# Mutations in a minibinder against archaeal Rpo4

The binder covers an exposed strand near the N-terminus of its target, together with the largely hydrophobic faces of the neighboring helices. The target is Rpo4, a subunit of the archaeal DNA-directed RNA polymerase, and the binder is an 86-residue miniprotein. All structures and outcomes here are computed predictions, and experiments might show otherwise.

Target sequence: MSEKAIVEVKPITMYEAKKILSEAITEIGEPLYGQKICLDYLNKFAKLSPEEGKKIVEKVLEVNDKIRPEVAVKVSDLLPMDEEDVKIIFAKERVILDREEINMIVEICALYLR

Starting binder: NSLPPTYYAIKLKMPITDDIIDEVVAAAARILDAEGVDDEEERERILRDVREDLLLMRRARRRRGEDDDDAELYVVVPAASARRRQ

In the starting model, the binder's first strand, from Tyr7 to Lys13, pairs through backbone hydrogen bonds with the target segment from Ala5 to Ile12. The binder's first helix lies against the same segment, its second helix meets target Glu27, Ile28, Leu32 and Gln35, and its second strand covers target Ala17, Ile20 and Leu21. Every mutation is in the binder, and each trial is built on and compared with the best design so far.

Trial 1. A9Y is predicted to diminish binding sharply and is dropped. Binder Ala9, in the paired strand, rests against target Ile12. Tyrosine keeps the backbone hydrogen bond to target Lys10 and reaches target Ile20, but the binder's second helix loses contacts with target Ile28 and Leu32. The ring is probably too large to fit without shifting the binder.

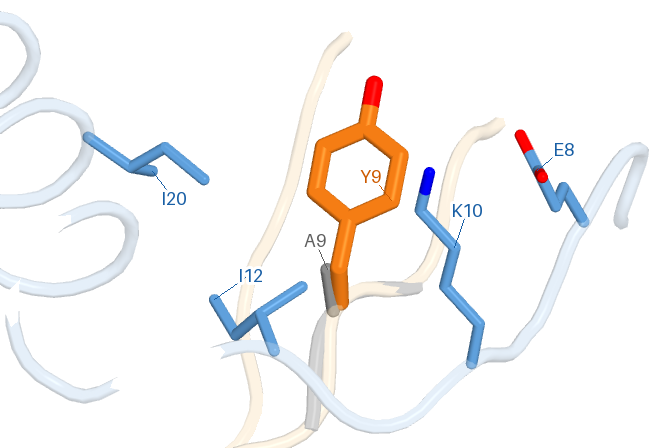
A9Y, with the old side chain in gray, the new one in orange, and target Glu8, Lys10, Ile12 and Ile20 in blue. Throughout, dashed lines are the polar contacts of just the one model drawn; a bond that most other predictions lack is treated as absent in the text.

Trial 2. With R45G+R85L, predicted binding is improved, and both mutations are carried forward. Neither arginine has a lasting target contact, nor does the new Gly45 in the second helix. Leu85, in the binder's C-terminal loop, settles against target Cys38 and Tyr41. Covering this hydrophobic patch is a plausible source of the gain, although the mutations are not tested separately.

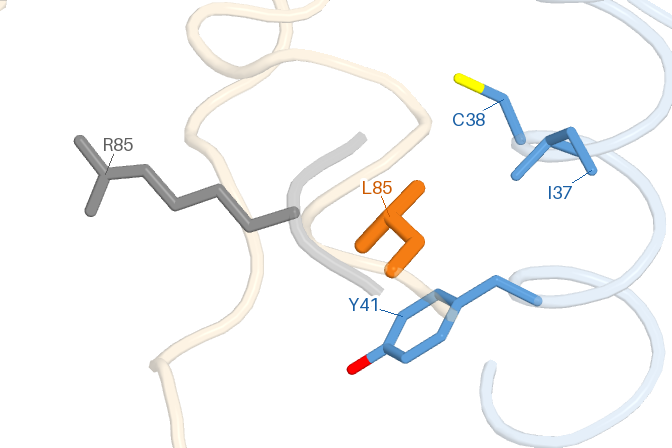
R85L beside target Ile37, Cys38 and Tyr41, with the old binder laid onto the new pose.

Trial 3. V76A leaves predicted binding essentially unchanged and is not kept. Val76, on the binder's second strand, touches target Ile20 and Leu21, whereas the shorter alanine reaches only Ile20. The extra reach of valine appears to contribute little.

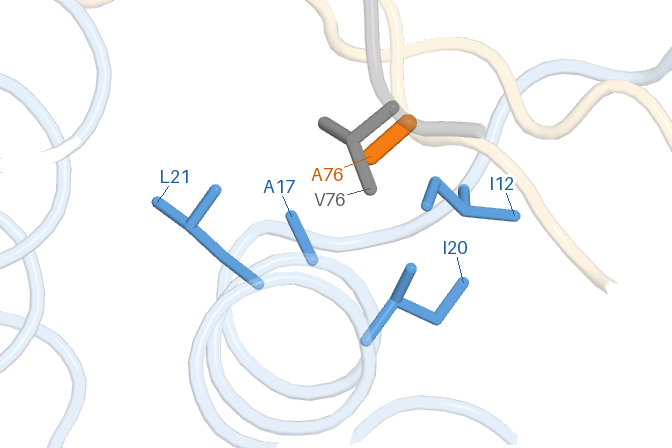
V76A among target Ile12, Ala17, Ile20 and Leu21.

Trial 4. A9F+D19E is computed to be strongly unfavorable and is discarded. Binder position 19, in the first helix, has no stable target contact with either side chain. Phe9 extends to target Ile20 as tyrosine does, while binder Leu56 leaves target Ile28 and binder Arg61 loses its salt bridge to target Glu27. Together with trial 1, this suggests that the trouble at position 9 is the bulk of the ring, with or without a hydroxyl.

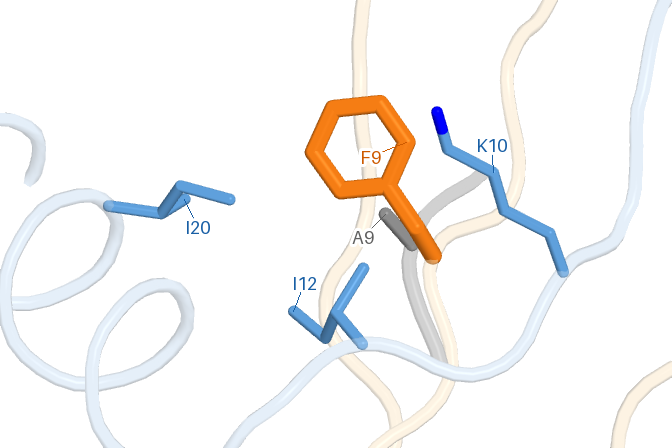
A9F with target Lys10, Ile12 and Ile20.

Trial 5. Y7F is predicted to boost binding and joins the best design so far. Tyr7, in the binder's paired strand, lies among target Ile12, Met14, Ala17 and Leu42. Phenylalanine keeps the backbone hydrogen bond to Ile12 but trades side-chain contact with it for target Cys38 and Tyr41. This mostly nonpolar pocket probably prefers a ring without a hydroxyl, which is costly to remove from water.

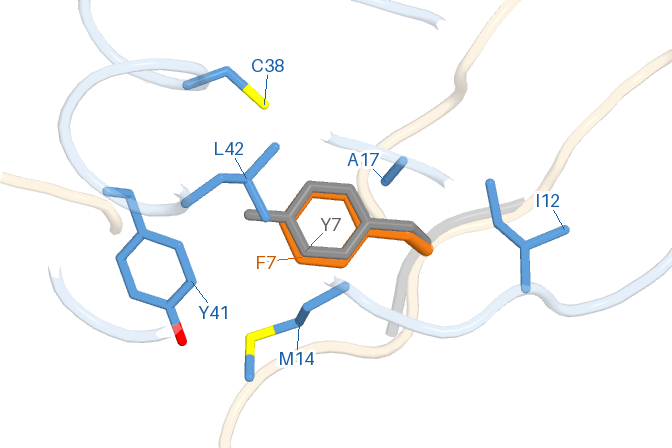
Y7F among target Ile12, Met14, Ala17, Cys38, Tyr41 and Leu42.

Trial 6. F7M+A27L is computed to be neutral, and neither mutation is retained. Met7 occupies the same pocket as the ring, gaining target Ile12 but giving up Met14 and Leu42. In the binder's first helix, Ala27 only grazes target Ile6, while Leu27 contacts Ile6 and Val9, though binder Ile10 and Ile31 lose contacts there. Gains and losses may cancel, or each mutation may simply be tolerated.

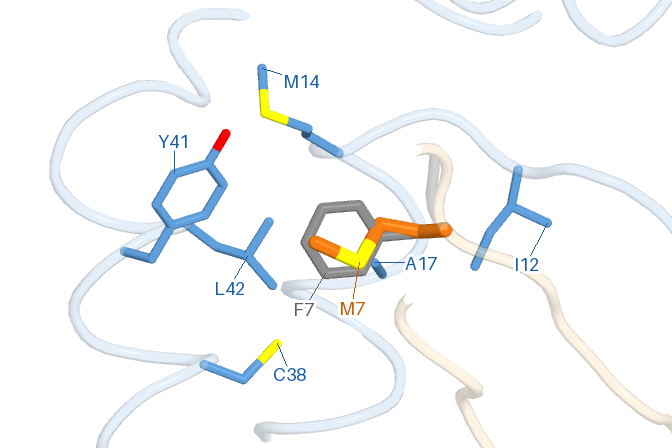
F7M surrounded by target Ile12, Met14, Ala17, Cys38, Tyr41 and Leu42.

Trial 7. With P4I+F7Y the modelled interface deteriorates, so the pair is dropped. In the binder's N-terminal loop, Ile4 reproduces proline's backbone hydrogen bond to target Lys74 and its contact with target Leu78. Restoring Tyr7 again takes the ring away from target Cys38 and Tyr41. Since this reverses trial 5, it likely explains at least part of the loss, leaving the effect of P4I uncertain.

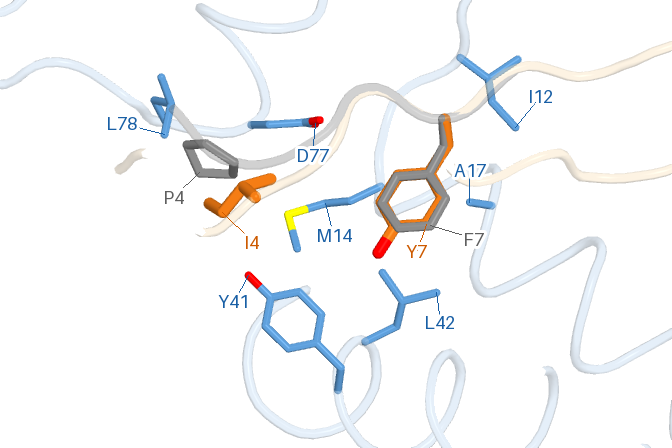
F7Y and P4I with target Ile12, Met14, Ala17, Tyr41, Leu42, Asp77 and Leu78.

Trial 8. M57Y+Q86F is predicted to be harmful and is not adopted. Met57, in the binder's second helix, touches target Ala24 and Glu27, and tyrosine adds Ile28. At the binder's C-terminus, phenylalanine keeps the contact with target Ile37 and gains Asp40 and Tyr41, but forfeits glutamine's hydrogen bond to target Tyr33. The added aromatic contacts bring no net benefit, and which mutation is responsible remains unclear.

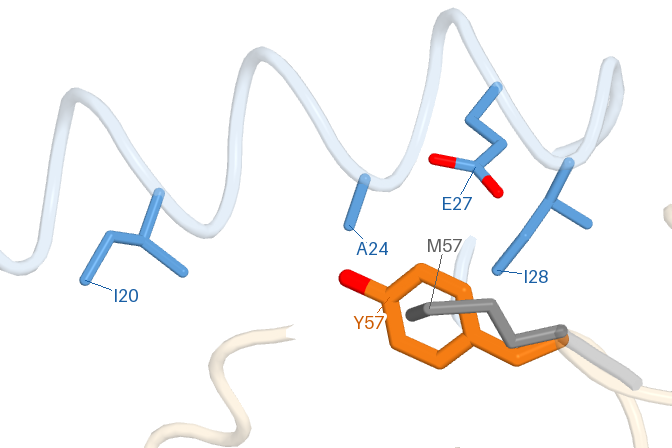
M57Y near target Ile20, Ala24, Glu27 and Ile28.

Trial 9. Y8H+R61H reduces predicted binding and is set aside. On the binder's paired strand, His8 retains tyrosine's contacts with target Lys10 and Pro11 but no longer reaches Glu70. In the second helix, binder Arg61 forms a salt bridge with target Glu27, whereas the shorter, mostly uncharged histidine has no lasting partner. Either loss could account for the result.

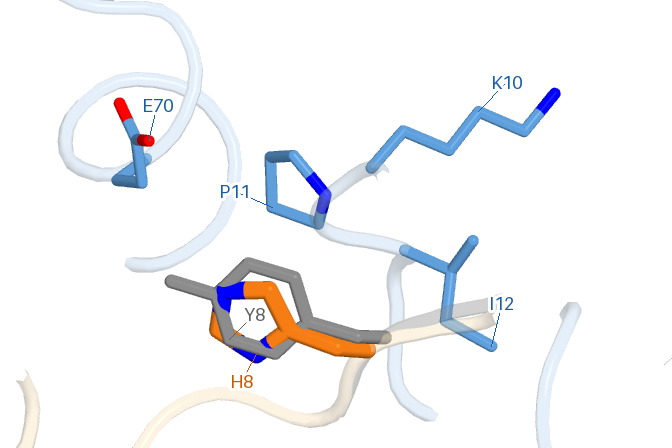
Y8H alongside target Lys10, Pro11, Ile12 and Glu70.

Trial 10. V24A+L85D is computed to be unfavorable and is discarded. Shortening Val24 in the binder's first helix nearly removes its contact with target Ile6. Asp85 gives up leucine's hold on target Cys38 and Tyr41, and neighboring binder Gln86 lets go of target Tyr33 and Ile37. A carboxylate probably suits this hydrophobic patch poorly, though the smaller residue at position 24 may share the cost.

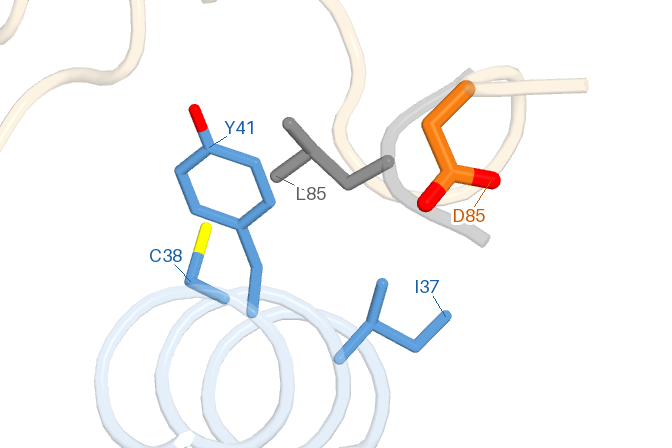
L85D with target Ile37, Cys38 and Tyr41.

Trial 11. E23A is predicted to be harmless but brings no gain, so glutamate stays. Glu23, in the binder's first helix, only brushes target Ala5 and Ile6, and alanine rests against Ile6. The salt bridge from binder Lys13 to target Glu3 disappears as well, which suggests that it matters little.

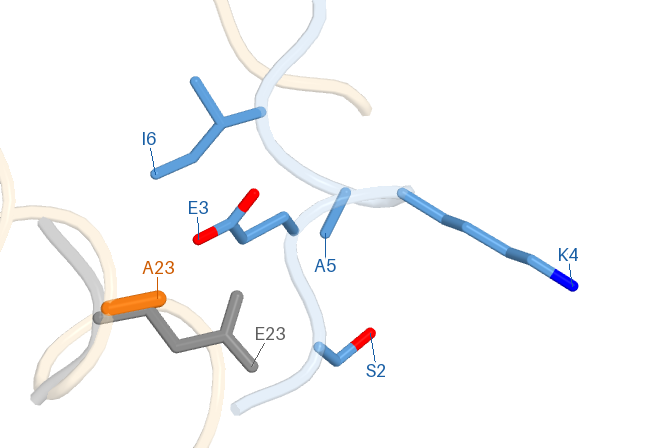
E23A next to target Ser2, Glu3, Lys4, Ala5 and Ile6.

Trial 12. With R64E+L85T, predicted binding is greatly reduced, and both are dropped. Arg64, in the binder's second helix, forms a salt bridge with target Glu27; glutamate hardly meets that residue and may be repelled by it. The small, polar Thr85 loses leucine's contacts with target Cys38 and Tyr41. Weakening separate parts of the interface at once may explain the size of the drop.

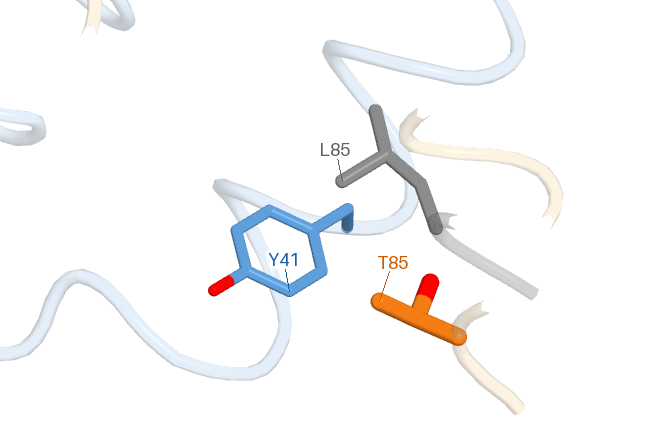
L85T near target Tyr41, with the old binder laid onto the new pose.

Trial 13. R61F+E72K is predicted to diminish binding and is not kept. Binder position 72, in the second strand, has no persistent target contact before or after. Phe61 cannot replace arginine's salt bridge and only skims target Glu27. As in trial 9, this points to the value of Arg61, although the charge reversal at position 72 could also contribute.

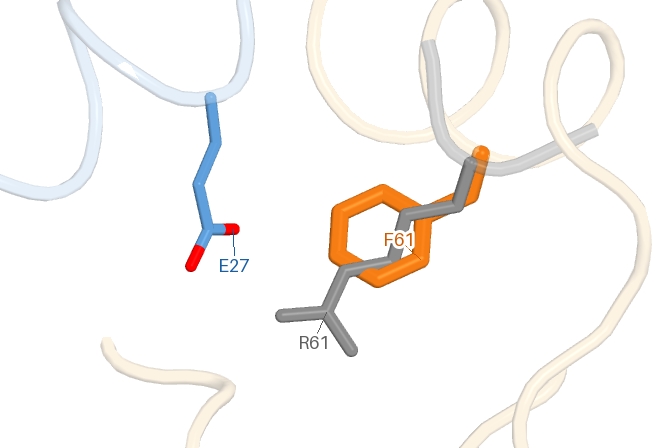
R61F and target Glu27.

Trial 14. D53Y+Q86M makes little difference to predicted binding, and the best design so far stands. Asp53, in the binder's second helix, hydrogen-bonds to target Gln35, whereas tyrosine lies against target Ala24 and Ile28. Binder Met86 stays on target Ile37 without glutamine's hydrogen bond to Tyr33. These hydrogen bonds seem dispensable, at least when new nonpolar contact is available.

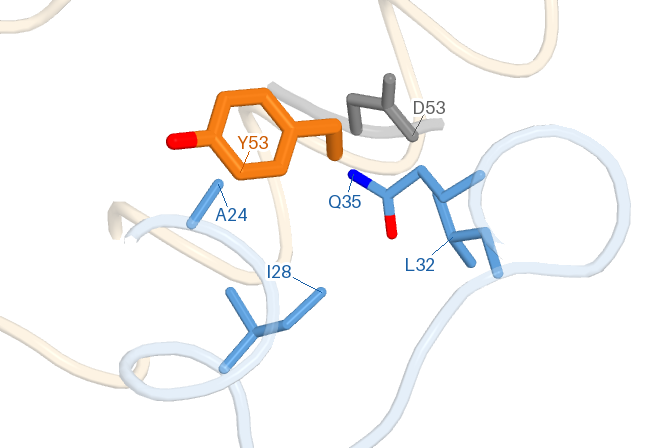
D53Y among target Ala24, Ile28, Leu32 and Gln35.

Trial 15. With L12F+D53T the modelled interface improves, and both mutations are carried forward. In the binder's paired strand, Phe12 makes only glancing contact with target Ala5, Ile6 and Val7, just as leucine does. Thr53 preserves aspartate's hydrogen bond to target Gln35 without the negative charge, and binder Val76 regains target Leu21. These small differences do not clearly explain the gain or assign it to either mutation.

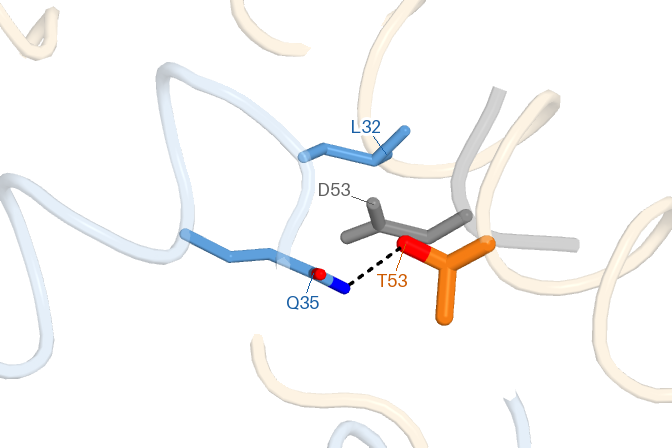
D53T beside target Leu32 and Gln35.

Trial 16. I10M+R64L is predicted to be harmful and is dropped. Ile10, in the binder's paired strand, touches target Ile6 and Val9, while methionine keeps only Val9. Binder Leu64 loses arginine's salt bridge to target Glu27 and finds no substitute. The result agrees with trial 12 in suggesting a role for positive charge at position 64, though looser packing along the strand may also matter.

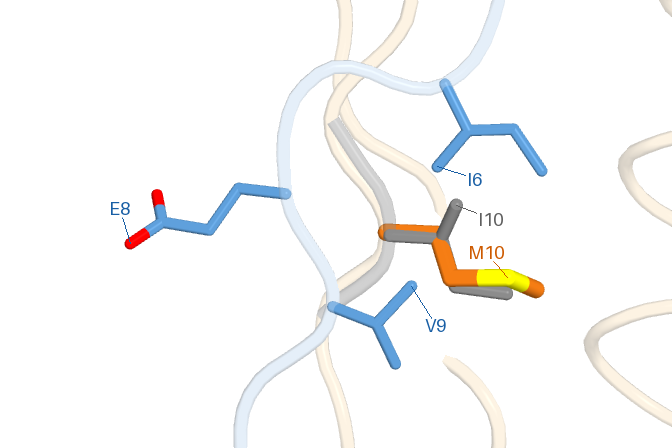
I10M with target Ile6, Glu8 and Val9.

Trial 17. After E52I+E72F, predicted binding is about the same, and neither mutation is adopted. Binder Glu52 and Glu72 lie at the fringe of target Leu32 and Val7, respectively, and their hydrophobic replacements make fuller contact. However, binder Leu56 leaves target Leu32 and binder Lys13 leaves target Val7, so the new side chains may just take over surface that is already covered.

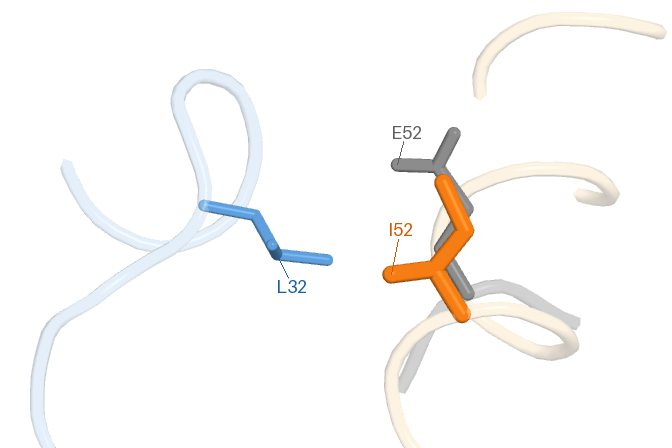
E52I next to target Leu32.

The best design overall comes from trial 15 and carries Y7F+L12F+R45G+D53T+R85L. Its predicted binding is greatly improved over the start, and its interface is modelled with confidence.

Final binder: NSLPPTFYAIKFKMPITDDIIDEVVAAAARILDAEGVDDEEEREGILRDVRETLLLMRRARRRRGEDDDDAELYVVVPAASARRLQ

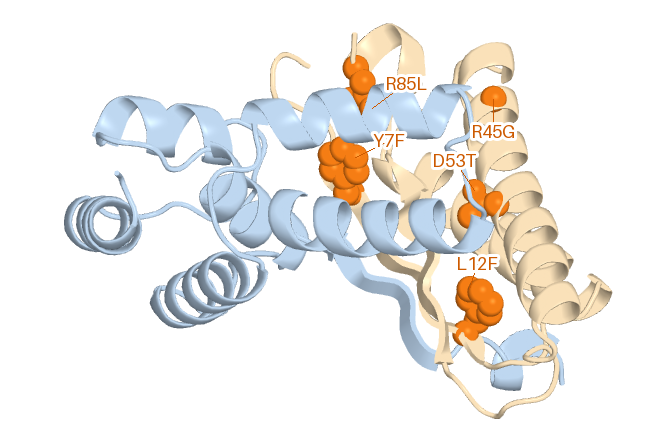
The final complex, with the target in pale blue, the binder in pale orange and the side chains that differ from the start as orange spheres.

The predictions favor a binder that pairs a strand with target Ala5 to Ile12 and fits its side chains closely to the adjoining surface. Binder position 7 is best served by a large nonpolar residue, with phenylalanine preferred to tyrosine in the pocket lined by target Met14, Ala17, Cys38, Tyr41 and Leu42. Binder position 9 favors a small residue such as alanine.

Beyond the strand, the models favor leucine at binder position 85 against target Cys38 and Tyr41, and arginines at binder positions 61 and 64 facing target Glu27, though this evidence comes from paired mutations. Binder Phe12 and Thr53 are computed to be favorable together, and Tyr8, Ile10 and Val24 are prudent to keep. The changes to avoid are aromatic rings at binder position 9, polar or charged residues at 85, and loss of positive charge near target Glu27. Extra hydrophobic bulk at binder positions 52, 57, 72 and 86 brings no predicted gain in the combinations tried.